# Reading a nanobody interface on a RelE/ParE toxin

The target is a RelE/ParE family toxin from a type II toxin-antitoxin system in Bacteroidota, and the binder is a nanobody.

Target sequence: MNPKYTVIWERNALVEFKSILTYLHTQSSNASRIVKLKMLDRVELLKSNPRLAEADKLKSHPNTNFHAFVVFSYRLTYQIVEKEKLIRILRIRHTSKEPLNY

Starting nanobody: EVQLVESGGGLVQPGGSLRLSCAASGFTSSDYANAWFRQAPGKEREGVSGIFFDGELAYYADSVKGRFTISSDNAKNTVYLQMNSLRPEDTAVYYCARSEYWTSDAGFKVIPAYWGKGTLVTVSS

A model of the two together, with the target as the first chain:
Amino acid sequence: MNPKYTVIWERNALVEFKSILTYLHTQSSNASRIVKLKMLDRVELLKSNPRLAEADKLKSHPNTNFHAFVVFSYRLTYQIVEKEKLIRILRIRHTSKEPLNY
Amino acid sequence: EVQLVESGGGLVQPGGSLRLSCAASGFTSSDYANAWFRQAPGKEREGVSGIFFDGELAYYADSVKGRFTISSDNAKNTVYLQMNSLRPEDTAVYYCARSEYWTSDAGFKVIPAYWGKGTLVTVSS
């Protein structure tokens, strides 16, 4: 049986996701729904395929456990904690924002 | 001072329904994931359902899918758990909880930061 990873959304990512969806809803409820569903579908894939996304090359860290993917204009950054079979969703930010240090 | 207060527990026959409420007070933000946990006598506490952002994110344990519905009313700072088609194995103390992070799977072992005192649900003939 292929082990599945547990996904946890850290507070910053959770709050950022809510803010993004709230903003998009003021522009178009359909746009908000599409971004939500696509983002959640990609996160679901991580449970069985944690390394589908490219490693986060915007980090200066030598640690390759940090990864990111982009959905439309939003970049989701996550960390794989292999020992715990855990995926931590760390940030979700618009791609026009500066890279984060963490 | 922050508080979570559960209500709506009681005795019900198998196949019956109950609606649990969790009233929150003293919190300065609504940016928390809300969850229901339960603990049967002699068993480990287990996650039942979770909700964030008015239901944009919602989760159910496999044992309750299709029978239980979680919902929230932010104007009342209240989270609900509608429990239908109740079974004897649903007998437990049900706890409302709040967490700064969210999970939709077996990660229910991660301990939320805030807990209510619980409300007893007994499903018995």

The site spans a target strand from Thr6 to Trp9, the loop residue Glu10 and a helical face from Arg11 to Leu21, with Lys36, Leu40, Lys47 and Leu86 nearby. Numbering is sequential along each chain, with no antibody scheme applied.

All structures and outcomes here come from computer prediction, and real binding may differ. Each variant mutates the running best, initially the starting nanobody.

## 1. D31Q

Suppose someone swaps in D31Q. Is that an upgrade for binding?

Prediction: No, a downgrade.

Asp31 in the binder's CDR1 forms a salt bridge with target Lys18 and a backbone hydrogen bond to target Arg11. Neutral glutamine cannot supply that charge pairing, a plausible cause, although the variant's placement is too uncertain to read its contacts.

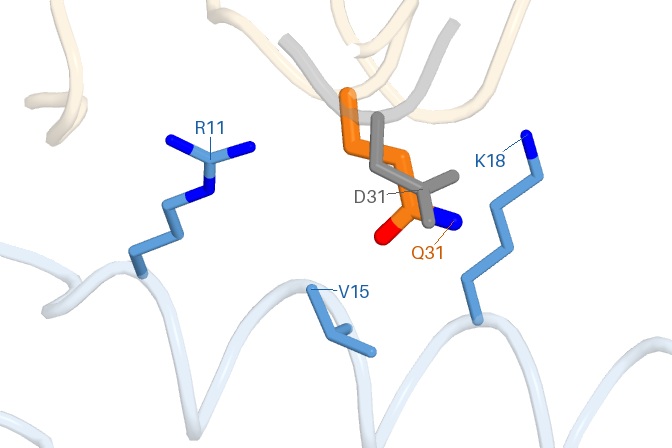
D31Q beside Arg11, Val15 and Lys18, with the old side chain gray, the new one orange and target residues blue. Here and below, any dashes link polar atoms that lie close in one sampled model; a bond that most other predictions lack is treated as absent in the text.

## 2. Y101R

How does Y101R compare with the running best?

Prediction: It probably outperforms it by a wide margin.

Tyr101 in the binder's CDR3 rests against target Ile8 and Glu10. Arginine's long stem preserves that packing, while its positive tip adds a salt bridge to Glu10, the likely source of the gain. Y101R is carried forward.

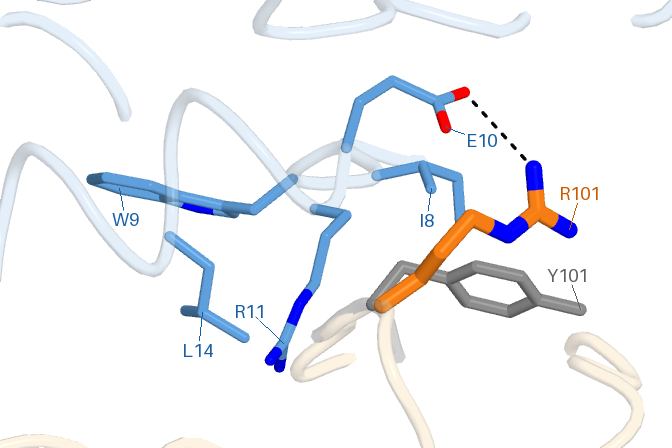
Y101R with target Ile8, Trp9, Glu10, Arg11 and Leu14.

## 3. F53T

Does F53T improve recognition of the target?

Prediction: No, recognition worsens sharply.

Phe53 in the binder's CDR2 lies against target Lys18 and Leu21, whereas threonine reaches only Lys18. Losing cover over Leu21 may hurt in this setting, with nothing added to compensate.

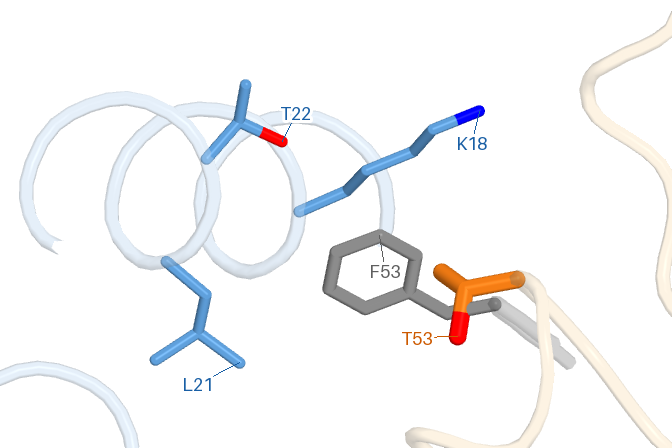
F53T with target Lys18, Leu21 and Thr22.

## 4. E100Y

Which binds more tightly, the E100Y variant or the running best?

Prediction: The running best.

Either side chain at this CDR3 position leans on target Arg11, so the contacts do not explain the drop. Glutamate's negative charge may simply suit a neighboring arginine better than a neutral ring does.

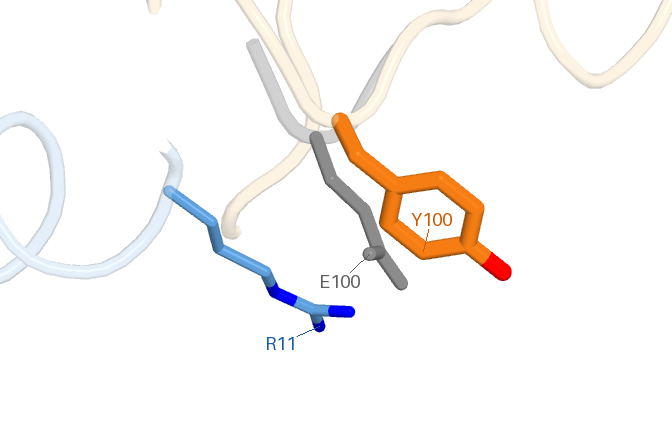
E100Y beside target Arg11.

## 5. L57Q+R101L+F108N

L57Q+R101L+F108N: keep or toss?

Prediction: Toss; binding gets much worse.

In the running best, binder Leu57 meets target Phe17 and Leu40, binder Arg101 pairs with target Glu10, and binder Phe108 covers target Thr6, Ile8 and Leu86. The variant makes the hydrophobic residues polar and removes arginine's charge. It finds no reliable placement, and the blame cannot be divided among the mutations.

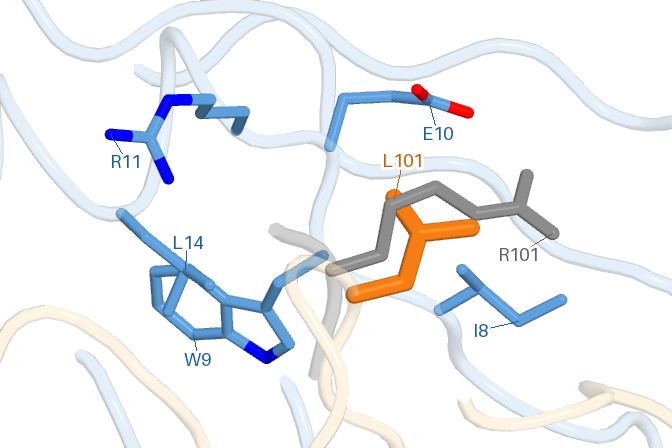
R101L with target Ile8, Trp9, Glu10, Arg11 and Leu14.

## 6. D31Q

Suppose D31Q goes in now, with Arg101 present. Is it an upgrade?

Prediction: No, a large downgrade.

Binder Gln31 still touches target Val15 but loses aspartate's salt bridge to Lys18 and backbone hydrogen bond to Arg11. Elsewhere, binder Phe53 leaves target Leu21 and binder Leu57 leaves target Phe17.

Binder Glu100 gains a salt bridge to target Arg11, and binder Lys109 reaches target Thr6, apparently without making up the loss. Asp31 looks like an anchor.

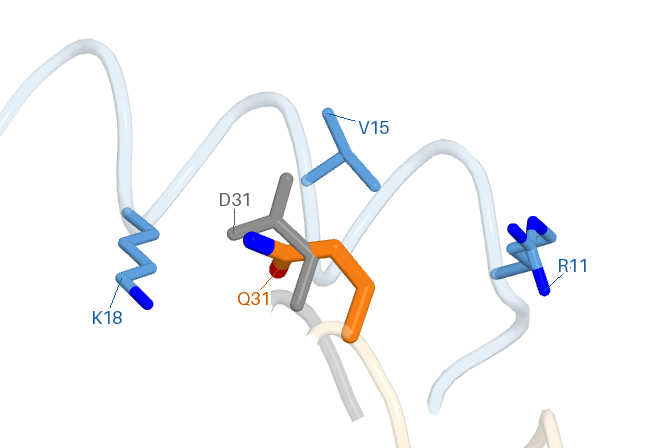
D31Q with target Arg11, Val15 and Lys18.

## 7. E100D+R101Y+G107A

How does E100D+R101Y+G107A measure up against the running best?

Prediction: It probably underperforms it badly.

Binder Asp100 makes a backbone-to-backbone hydrogen bond with target Arg11 in place of glutamate's packing, and position 107 has no lasting target contact either way. Binder Tyr101 keeps target Ile8 but loses Glu10. Undoing the gain of variant 2 is the likeliest cause, though the other mutations may contribute.

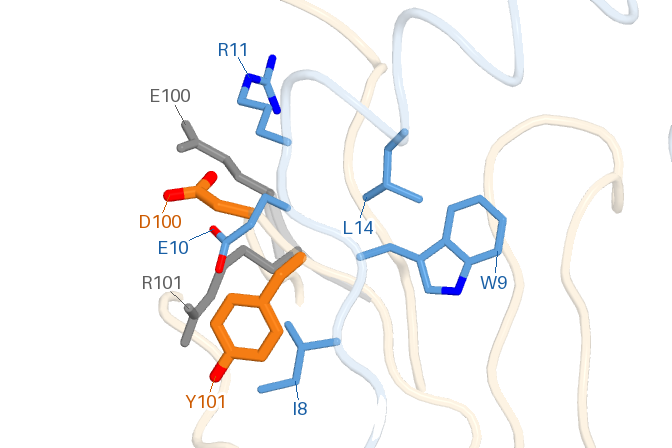
R101Y and E100D with target Ile8, Trp9, Glu10, Arg11 and Leu14.

## 8. E56I+W102Y

Does E56I+W102Y improve recognition of the target?

Prediction: Yes, recognition improves.

In the binder's CDR2, Ile56 gives up glutamate's salt bridge to target Lys36 and settles against Lys18 and Leu21. Binder Phe53 lets go of that leucine, while binder Leu57 gains target Trp9.

In CDR3, Tyr102 does what tryptophan did, hydrogen bonding backbone to backbone with target Trp9 and nestling against Trp9 and Leu14. Hydrophobic cover on the helix may outweigh the lost salt bridge, but neither mutation is tested alone. Both are carried forward.

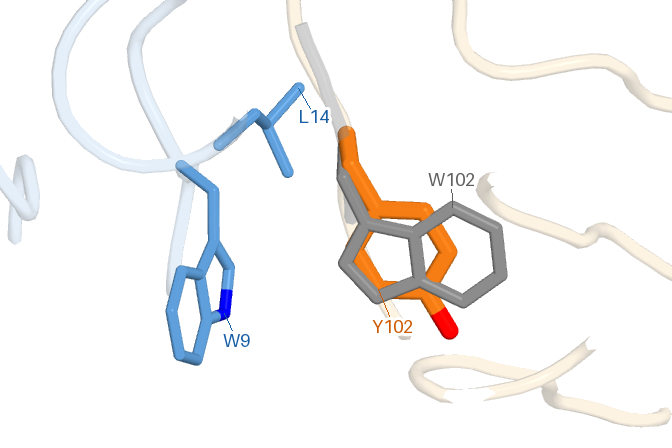
W102Y with target Trp9 and Leu14.

## 9. F52K+F53E

Which binds more tightly, the F52K+F53E variant or the running best?

Prediction: The running best, by far.

Binder Phe52 covers target Leu14 and Lys18, and binder Phe53 also meets Lys18. With both rings replaced by charged side chains, no dependable pose emerges. Charges probably fit poorly against leucine and lysine's hydrocarbon stem, though either mutation could be responsible.

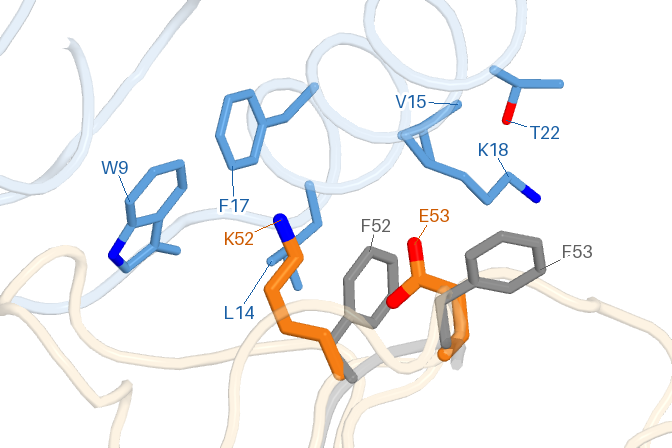
F52K+F53E laid onto the earlier design's pose, with target residues including Leu14, Phe17 and Lys18.

## 10. Y32T

Y32T: keep or toss?

Prediction: Toss; binding suffers greatly.

Tyrosine and threonine at this CDR1 position both just graze target Arg11, so the contacts leave the result unexplained. The ring may help support the binder's own loops.

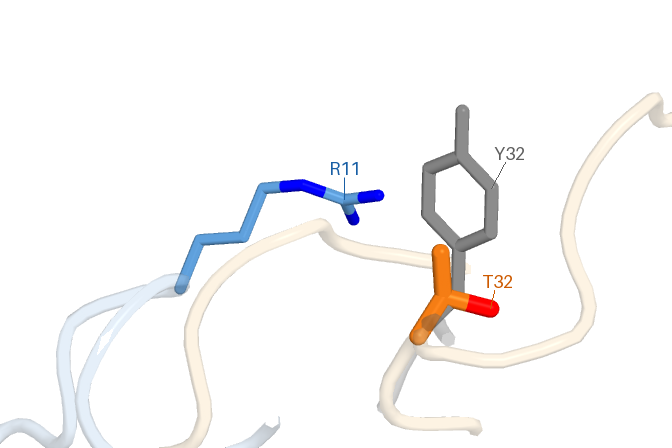
Y32T beside target Arg11.

## 11. Y102V

Suppose someone swaps in Y102V. Is that an upgrade?

Prediction: No, a steep downgrade.

Binder Val102 holds no consistent contact with the target, losing the packing against Trp9 and Leu14 and even the backbone hydrogen bond to Trp9. Since tryptophan and tyrosine both make these contacts, a large aromatic side chain probably helps seat the backbone.

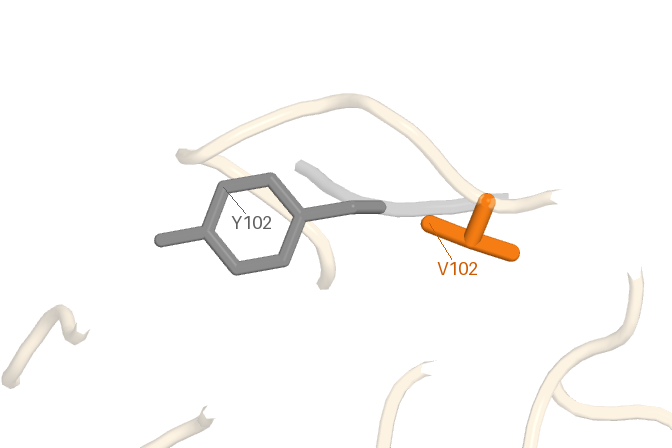
Y102V with the earlier binder laid onto the new pose and no target residues drawn.

## 12. F53L

How does F53L fare against the running best?

Prediction: It probably falls far short.

Binder Leu53 still meets target Lys18, but binder Phe52 loses that lysine and binder Asp31 loses target Val15. Leucine is hydrophobic too, so shape may be the issue: like threonine, it is branched and may sit awkwardly among its neighbors.

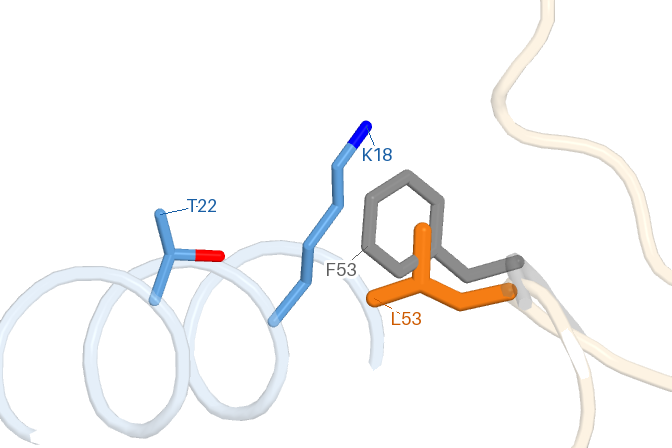
F53L with target Lys18 and Thr22.

## 13. T103V+S104L

Does T103V+S104L improve recognition of the target?

Prediction: No, recognition deteriorates severely.

In the binder's CDR3, Thr103 hydrogen bonds to the backbone of target Val7, and Ser104 to target Lys47. Valine and leucine lack the hydroxyl groups for this, which may explain why the variant cannot be placed with confidence. Their separate effects are unknown.

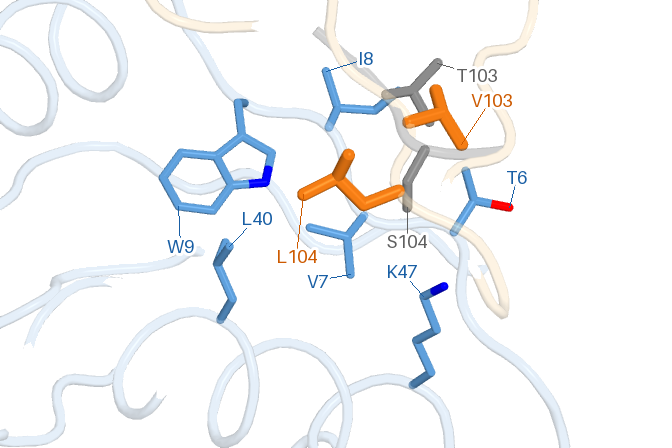
T103V+S104L with target residues including Val7, Ile8 and Lys47.

## 14. A33P+F53G+F108Y

Which binds more tightly, the A33P+F53G+F108Y variant or the running best?

Prediction: The variant.

Binder Pro33 reaches target Leu14, and binder Tyr108 lies across target Thr6, Ile8 and Leu86. Neither predecessor holds a stable contact in the running best, although Phe108 covered that same patch earlier. Binder Gly53 only brushes target Lys18.

Binder Tyr32 now leans on target Arg11, while binder Glu100 loses its packing there and binder Asp31 leaves target Val15. The new packing may offset the missing ring at 53, or glycine may avoid the awkward fit of a branched residue. No mutation can be credited alone, and all three are carried forward.

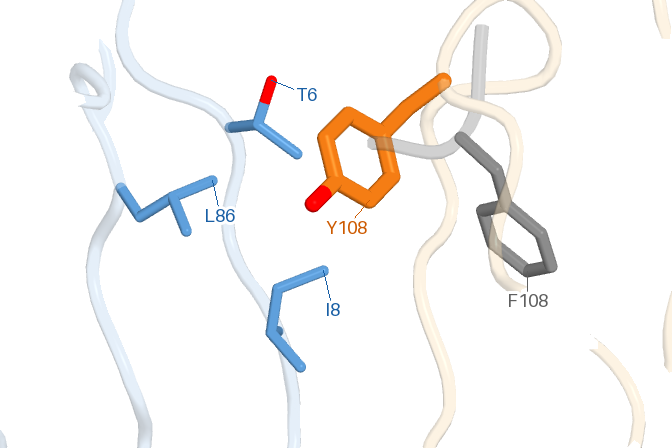
F108Y with target Thr6, Ile8 and Leu86.

## 15. E100D+V110L

E100D+V110L: keep or toss?

Prediction: Either; binding is about the same.

The shorter binder Asp100 trades glutamate's salt bridge with target Arg11 for simple packing, and binder Leu110 loses valine's faint touch on target Ile8. Retaining a negative charge near Arg11 may be enough. The running best stays.

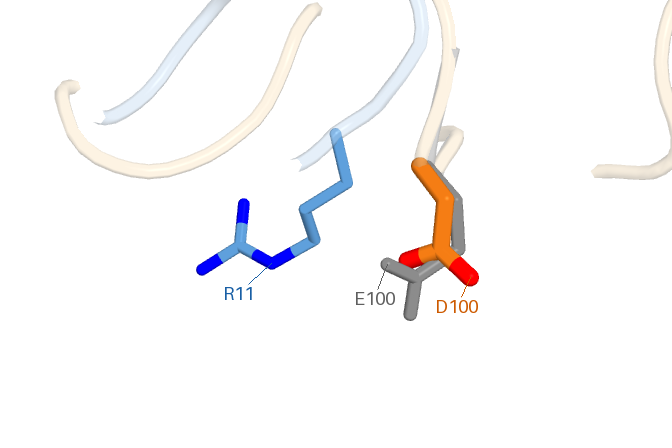
E100D beside target Arg11.

## 16. E100D+V110L+I111P

Suppose someone swaps in E100D+V110L+I111P. Is that an upgrade?

Prediction: No, more of a wash.

Binder Asp100 replaces the salt bridge with a backbone-to-backbone hydrogen bond to target Arg11. Binder Leu110 skims target Ile8 as valine does, and position 111 has no persistent target contact with either residue. This stretch of CDR3 seems tolerant, and the running best stays.

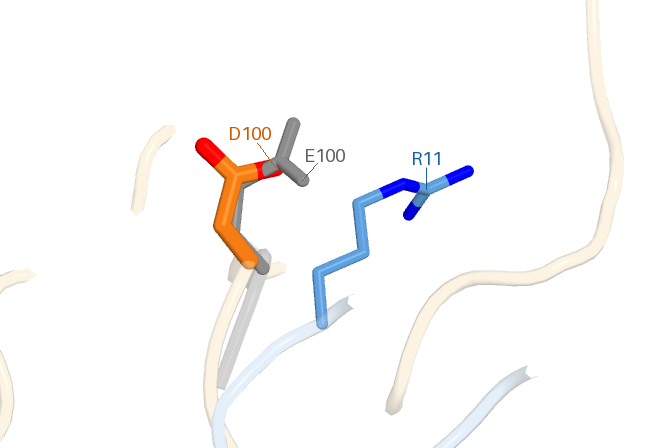
E100D with target Arg11.

## The resulting design

The overall best is variant 14, carrying A33P+F53G+E56I+Y101R+W102Y+F108Y. It is predicted to bind far better than the starting nanobody, with a confidently modelled interface.

Final nanobody: EVQLVESGGGLVQPGGSLRLSCAASGFTSSDYPNAWFRQAPGKEREGVSGIFGDGILAYYADSVKGRFTISSDNAKNTVYLQMNSLRPEDTAVYYCARSERYTSDAGYKVIPAYWGKGTLVTVSS

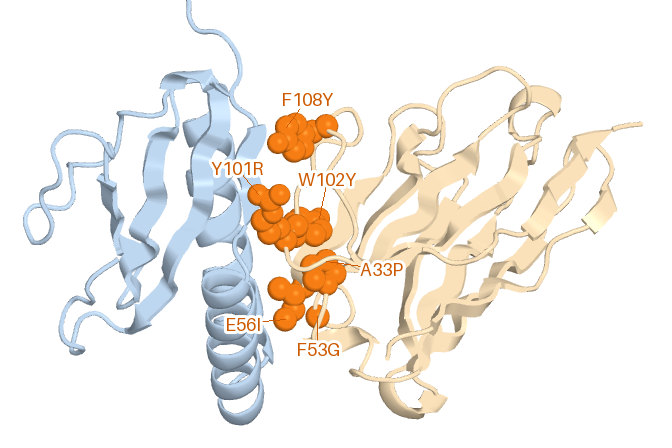
The whole final complex, with the target pale blue, the binder pale orange and side chains that differ from the start as orange spheres.

## What this target wants

Along the target's strand and loop, the predictions favor a closely matched CDR3. That means Arg101 opposite target Glu10, a large aromatic at 102 against target Trp9 and Leu14, and hydroxyls at 103 and 104 for target Val7's backbone and Lys47. Binder Tyr108 covers target Thr6, Ile8 and Leu86.

On the helical face, they favor binder Asp31 paired with target Lys18, and binder Tyr32 and an acid at 100 near target Arg11. Binder Pro33, Phe52, Ile56 and Leu57 provide hydrophobic cover over target Trp9, Leu14, Phe17, Leu21 and Leu40, though these four are never tested singly.

The predictions disfavor losing the charge at binder positions 31, 100 or 101, replacing the ring at 32 or 102 with a small side chain, charging 52 and 53 together, and removing both hydroxyls at 103 and 104. Threonine and leucine at 53 fare poorly, while glycine there is supported only alongside Pro33 and Tyr108.